Our target is glutathione S-transferase from Gammaproteobacteria.

Target sequence: MAIIYGVPASPYVRKVMLAHAFKQVNYELKVTMPGSEDEEFRQASPFGKVPGYRTDDGFSFCDSSVIIAYLEKTTTDHKLYPDNANQLAKALWIEEYADTKMMEATAALYYQRVIGPKFFEHQTDPERVKELIEKVIPQALNYIESQLTTSWVIDELFSIADLAVAANLINLFHADFDIDVNQWPKLSAYADRILELEIVQQQMGIETKMFS

Starting binder: SEEEEEARAKLLAAAYLIKENTPDVIDGIIEEGLAKGKSVEEVDAIMQHMVDNLISILADLAITPEHEALVEEYAAIIRRFKAEGMAKFKRLKG

Modelled complex:
Amino acid sequence: MAIIYGVPASPYVRKVMLAHAFKQVNYELKVTMPGSEDEEFRQASPFGKVPGYRTDDGFSFCDSSVIIAYLEKTTTDHKLYPDNANQLAKALWIEEYADTKMMEATAALYYQRVIGPKFFEHQTDPERVKELIEKVIPQALNYIESQLTTSWVIDELFSIADLAVAANLINLFHADFDIDVNQWPKLSAYADRILELEIVQQQMGIETKMFS
Amino acid sequence: SEEEEEARAKLLAAAYLIKENTPDVIDGIIEEGLAKGKSVEEVDAIMQHMVDNLISILADLAITPEHEALVEEYAAIIRRFKAEGMAKFKRLKG
Repeated sequence: MAIIYGVPASPYVRKVMLAHAFKQVNYELKVTMPGSEDEEFRQASPFGKVPGYRTDDGFSFCDSSVIIAYLEKTTTDHKLYPDNANQLAKALWIEEYADTKMMEATAALYYQRVIGPKFFEHQTDPERVKELIEKVIPQALNYIESQLTTSWVIDELFSIADLAVAANLINLFHADFDIDVNQWPKLSAYADRILELEIVQQQMGIETKMFS
Repeated sequence: SEEEEEARAKLLAAAYLIKENTPDVIDGIIEEGLAKGKSVEEVDAIMQHMVDNLISILADLAITPEHEALVEEYAAIIRRFKAEGMAKFKRLKG
């Protein structure tokens, strides 16, 4: 059974867990902090970043996108990478966007509404929350809205782009962010489809239990 | 045991979120301290209260000696963040 090293609250670890669930591949989650000195983790992740990964036969490596690409190569069903080159390029670009620009925006609200109150004695800043809701997050969501045409990021083809976007939407779900249907009609419907996925429901259950 | 593994997972999850966010919280304390003309002693007290509270949160999740060792590891990291933040505040204050 493969081992995922990390903490599920990391959107990168979350993305890898979602990929395994989507592909119906069993794994063990070994809860591991970034920078851990654990020898098995450091063999998988030399610079201490999460996630780390170990295959059933002992091959170890890291990086969320690398892990999912490896998983795609070793499975035949539930594909995440389009065969068409243009579709692949778009899927990988949206994955990169979600992992960087979108993540920066969604994690900021997650901090204000969840992390700050839980750990830092309600250091929620009302003006910062207003800025996030009215400016920062809409900029990130407007781009995703513009990229949606039908069911998924790549039309009717579910892909790695959708897992990366889902990892960010889960932050917004935890933070009670309202995806206004009048402002984001496509993304609002998309977020409902993401939330209805069994793999997303299972992931949110794991995370809620871990932080309750 | 299952109880011990669940407690470990919760402790590490809390430690992760604390570690990822403490530097930005410290920067916020520094910015407010400069804007309001707070002394080094006032800012130190604010940061120390935060540090003590964060360590207490982690300690409350520990149920084994091994968990207590993890708490001490993350306590050292949190204290280092404070030390770096105080050095930054002193430098910026003049």

Every structure and binding outcome here is a computed prediction, with no experimental measurement behind it.

The first candidate, A14H, has higher predicted affinity than the starting binder. Ala14, in the binder's first helix, touches only the target's Phe119. Histidine keeps that contact and extends to Lys118 and Phe211, so its ring probably fills space that a methyl group leaves empty. This becomes the template, our best design so far and the basis for further mutations.

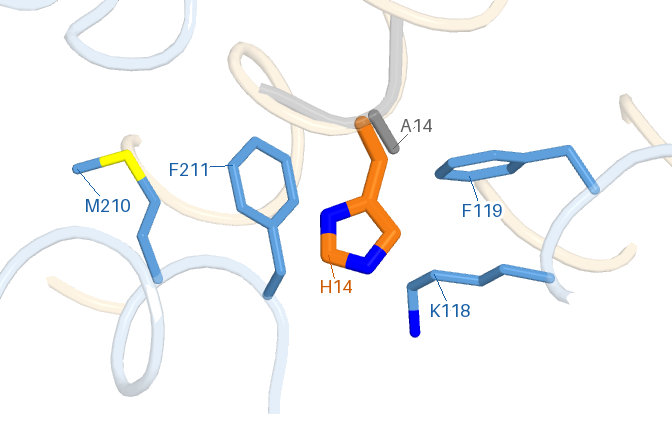
A14H, with the old side chain in gray, the new one in orange, and target residues Lys118, Phe119, Met210 and Phe211 in blue. Only one of the repeated predictions is pictured each time, with dashes for its possible hydrogen bonds; the text goes by what most predictions agree on, which may be fewer bonds.

Under L12E+K19I, the interface is predicted to become stronger. Glu12 retains the leucine's contact with target Val31 and adds Met33. Further along the first helix, Ile19 replaces a lysine that rests against target Met33, and it lies against both Met33 and Pro34, a natural setting for a hydrophobic side chain. Elsewhere, binder His14 trades its contact with target Phe211 for a hydrogen bond to Lys118. We cannot divide the credit from this candidate, and both mutations enter the template.

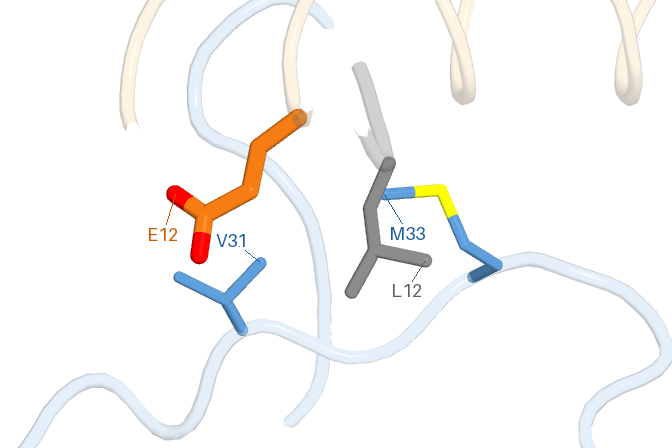
L12E beside target residues Val31 and Met33.

Introducing N53R is expected to leave binding about where it is. Asn53, in the binder's second helix, only grazes target Phe119 and Glu121. Arginine forms a hydrogen bond to the Phe119 backbone and a salt bridge with Glu121. Perhaps the cost of taking these groups out of water offsets their pairing. The template stays.

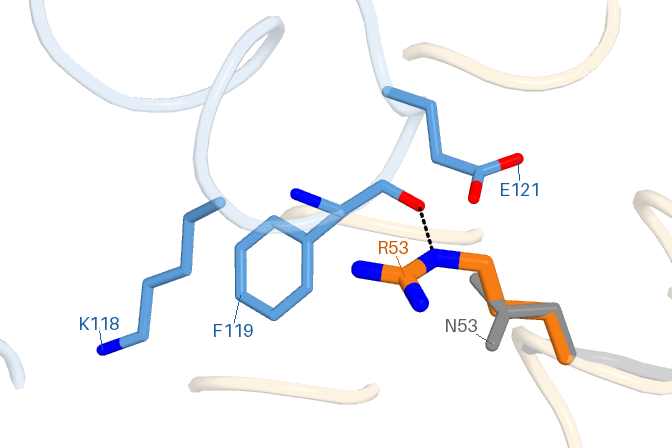
N53R with target residues Lys118, Phe119 and Glu121.

Next, E12Y+R80S is compared with the template, and its predicted binding is judged worse. Tyr12 meets the same target residues as the glutamate, Val31 and Met33. In the third helix, however, Arg80 has a salt bridge with target Glu37 and a hydrogen bond to the Gly35 backbone, while serine makes no lasting contact. That loss is the likelier cause, though the two mutations come together.

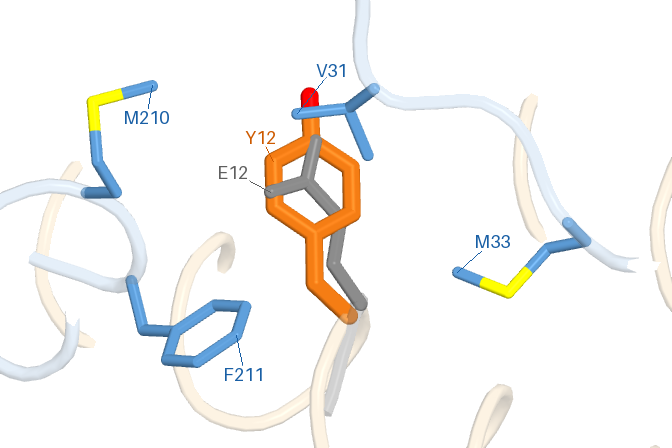
E12Y among target residues Val31, Met33, Met210 and Phe211.

With A13L+A15V+Y16V against the template, the predicted advantage goes to the template by a wide margin. In the template, binder Ala13 sits against target Met210 and Phe211, Ala15 against Met33, and Tyr16 across Val7, Ala9, Ser10 and Pro34. The candidate cannot be placed reliably on the target, so we have no new contacts to read. Crowding at the alanine positions, loss of the aromatic ring and valine's poor fit to helices could all contribute.

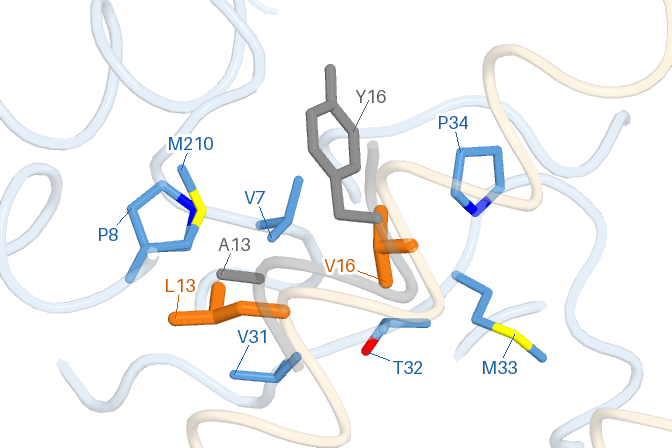
Y16V and A13L, with target residues including Val7, Val31, Met33, Pro34 and Met210.

From what the model says, N53R+F81R likely has little effect on binding. Arg53 again forms its salt bridge with target Glu121. In the third helix, Phe81 has no persistent contact with the target, and its replacement only brushes Pro34 and Gly35. We keep neither mutation.

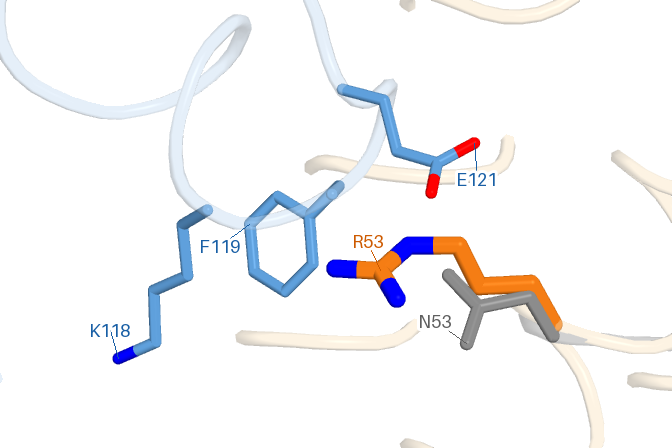
N53R near target residues Lys118, Phe119 and Glu121.

F81R on its own also gives predicted affinity similar to the template's. The arginine again just skims target Pro34 and Gly35, which suggests that this position is too peripheral for the exchange to matter.

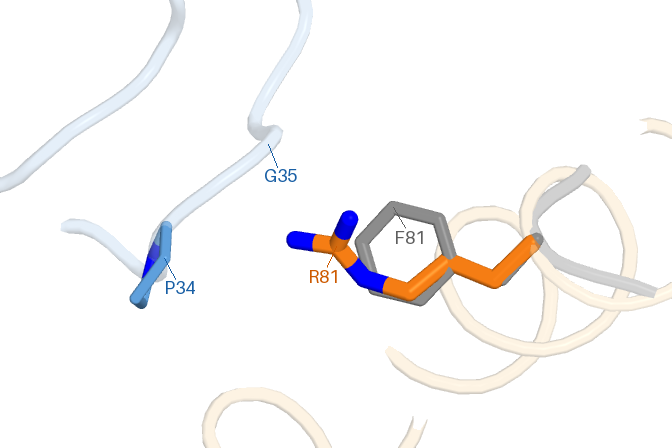
F81R alongside target residues Pro34 and Gly35.

Under I18P, the modelled interface becomes weaker. Binder Ile18 leans on target Phe119, and proline touches both Phe119 and Phe120. But proline cannot donate the backbone hydrogen bond that a helix needs, and it may distort this one. Consistent with that, binder His14, one turn away, loses its close fit against target Lys118. We keep Ile18.

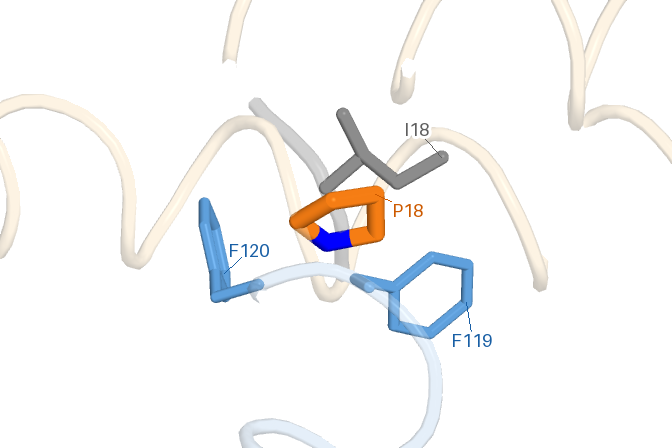
I18P next to target residues Phe119 and Phe120.

Introducing A13G+N53R+L54N is predicted to raise binding. Gly13 gives up the alanine's contacts with target Met210 and Phe211, apart from a faint touch on Met210, while nearby binder Ala9 and Lys10 pick up target Lys209 and Ser212. In the second helix, Asn54 loses the leucine's contact with target Phe120 but stays against Phe119 and forms a hydrogen bond to its backbone. Arg53 now bonds to the backbone of both Lys118 and Phe119.

Polar side chains may suit this target loop because its backbone offers them partners. Since N53R alone was a tie, the gain probably involves one of the other mutations or the combination. All three go into the template.

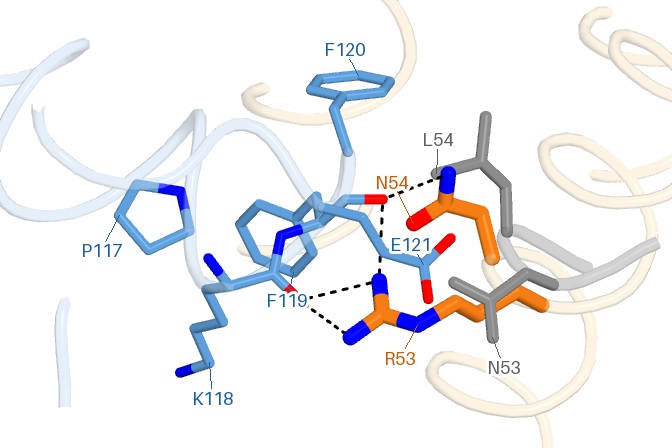
N53R and L54N along target residues Pro117 through Glu121.

When Y16L is set against this template, its predicted binding is judged worse. Leucine reaches the same target residues as tyrosine: Val7, Ala9, Ser10 and Pro34. Binder Glu20 gains a hydrogen bond to target Ser10, while His14 loses some contact with Lys118. The local contacts do not explain the drop, although a broad, flat ring may cover this patch better. Tyr16 stays.

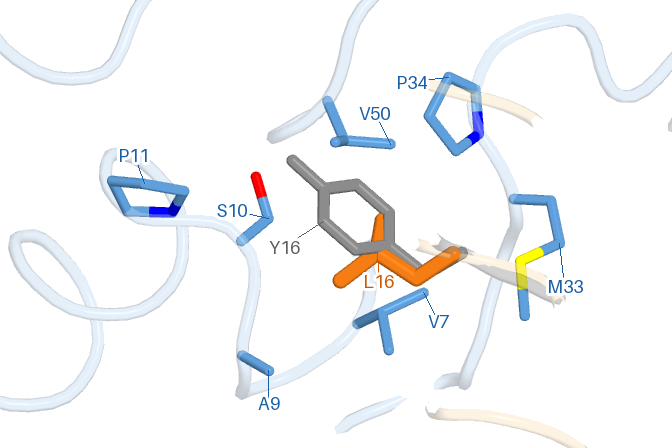
Y16L with target residues including Val7, Ala9, Ser10 and Pro34.

For I19K versus the template, the prediction strongly favors the template. Restoring the original lysine keeps contact with target Met33, but swaps the isoleucine's nonpolar contact with Pro34 for a hydrogen bond to its backbone. Binder Ala15 also loses target Met33, and the contacts around target Lys209 to Ser212 rearrange. This site appears to prefer a compact hydrophobic group, which suggests that K19I contributed to the earlier gain.

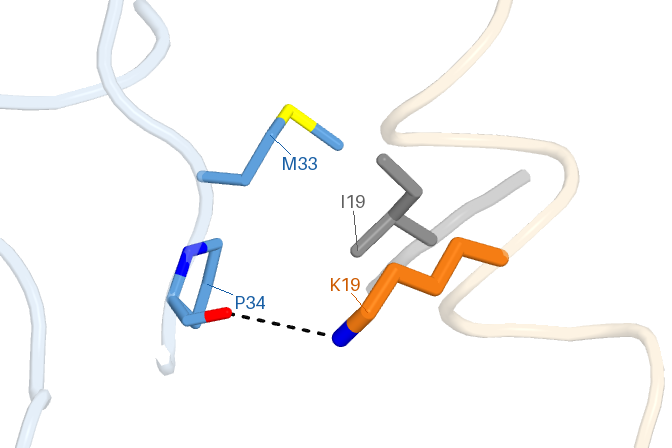
I19K beside target residues Met33 and Pro34.

According to the model, E12Y alone likely makes no real difference to binding. In this template, Glu12 touches only target Val31. Tyrosine adds Met33 and Met210 without evident benefit, so we keep the glutamate. This tolerance points to R80S as the cause of the earlier loss with E12Y+R80S, although the template has changed since then.

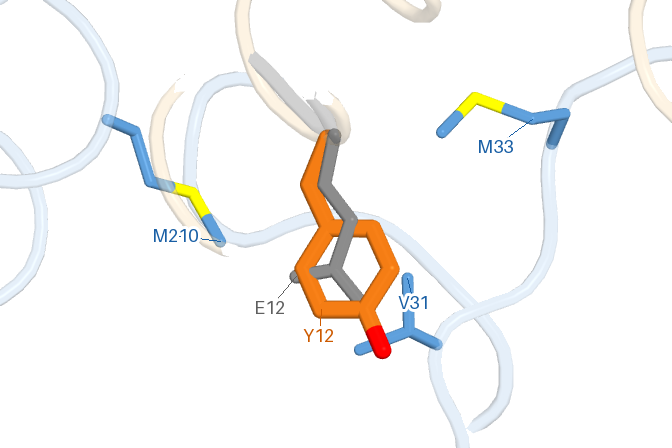
E12Y with target residues Val31, Met33 and Met210.

The candidate E12D+A15E has lower predicted affinity than the template. Asp12 touches target Val31 and Met33, and Glu15 stays against Met33 as the alanine does. Placing a charge beside that nonpolar side chain may be costly, and aspartate is less comfortable in a helix than glutamate. We cannot separate these effects, and we keep neither mutation.

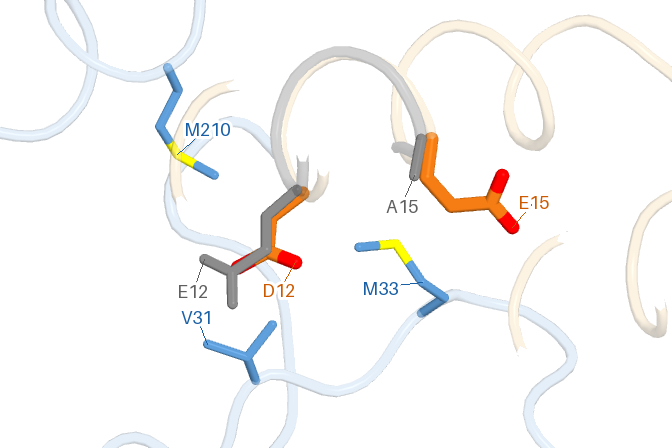
E12D and A15E near target residues Val31, Met33 and Met210.

Under L17F, the interface is expected to be neither stronger nor weaker. Binder Leu17 nestles among target Tyr110, Ile115, Phe119 and Phe211. Phenylalanine keeps these partners and adds Ala9, while binder Asn21 loses target Ile115. This hydrophobic pocket seems to accept the larger side chain without rewarding it, and Leu17 remains.

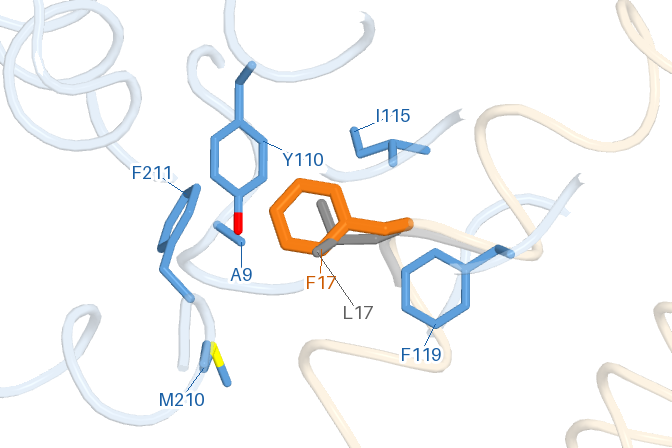
L17F among target residues Ala9, Tyr110, Ile115, Phe119, Met210 and Phe211.

Introducing L17V+V25F+Y74E is predicted to lower binding sharply. The shorter Val17 no longer reaches target Tyr110. Phe25 meets target Phe120 and His122, just as the valine does, and in the third helix Glu74 puts a charge where tyrosine lay against target Met33. An underfilled pocket and a poorly matched charge are both plausible causes, but no single mutation can be blamed.

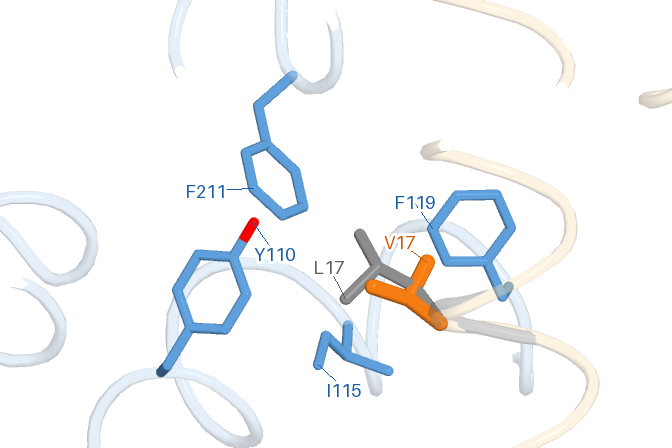
L17V with target residues Tyr110, Ile115, Phe119 and Phe211.

Our best design therefore carries L12E+A13G+A14H+K19I+N53R+L54N. It is predicted to bind far better than the starting binder, with a confidently modelled interface.

Final binder: SEEEEEARAKLEGHAYLIIENTPDVIDGIIEEGLAKGKSVEEVDAIMQHMVDRNISILADLAITPEHEALVEEYAAIIRRFKAEGMAKFKRLKG

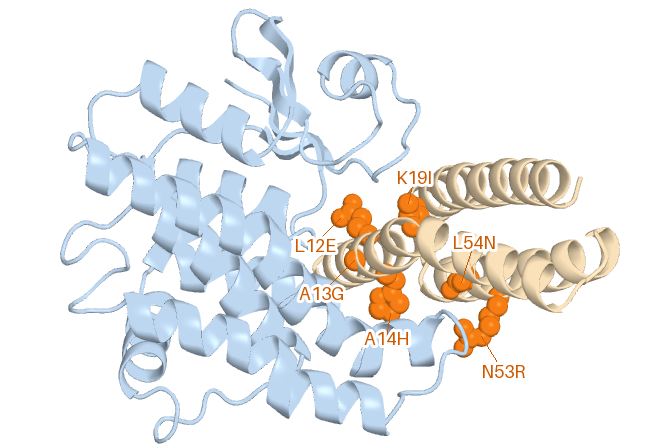
The final complex, with the target in pale blue, the binder in pale orange, and side chains that differ from the start as orange spheres.

So what does this target want? The predictions favor a first helix that carries much of the interface. That means histidine at binder position 14 against target Lys118 and Phe119, tyrosine at 16 over the loop from Val7 to Ser10, leucine or phenylalanine at 17 in the hydrophobic pocket, and isoleucine at 19 against Met33 and Pro34. From the second helix, they favor Arg53 and Asn54 bonding to the target backbone around Phe119, a pair supported only in combination with Gly13. From the third, they favor keeping Arg80 opposite target Glu37.

Binder positions 12 and 81 allow some variation. The predictions argue against proline at 18, lysine at 19 and leucine at 16. More tentatively, because the evidence comes from combined mutations, they discourage enlarging positions 13 and 15, shrinking 17, and placing acidic side chains at 15 or 74 beside the target's Met33.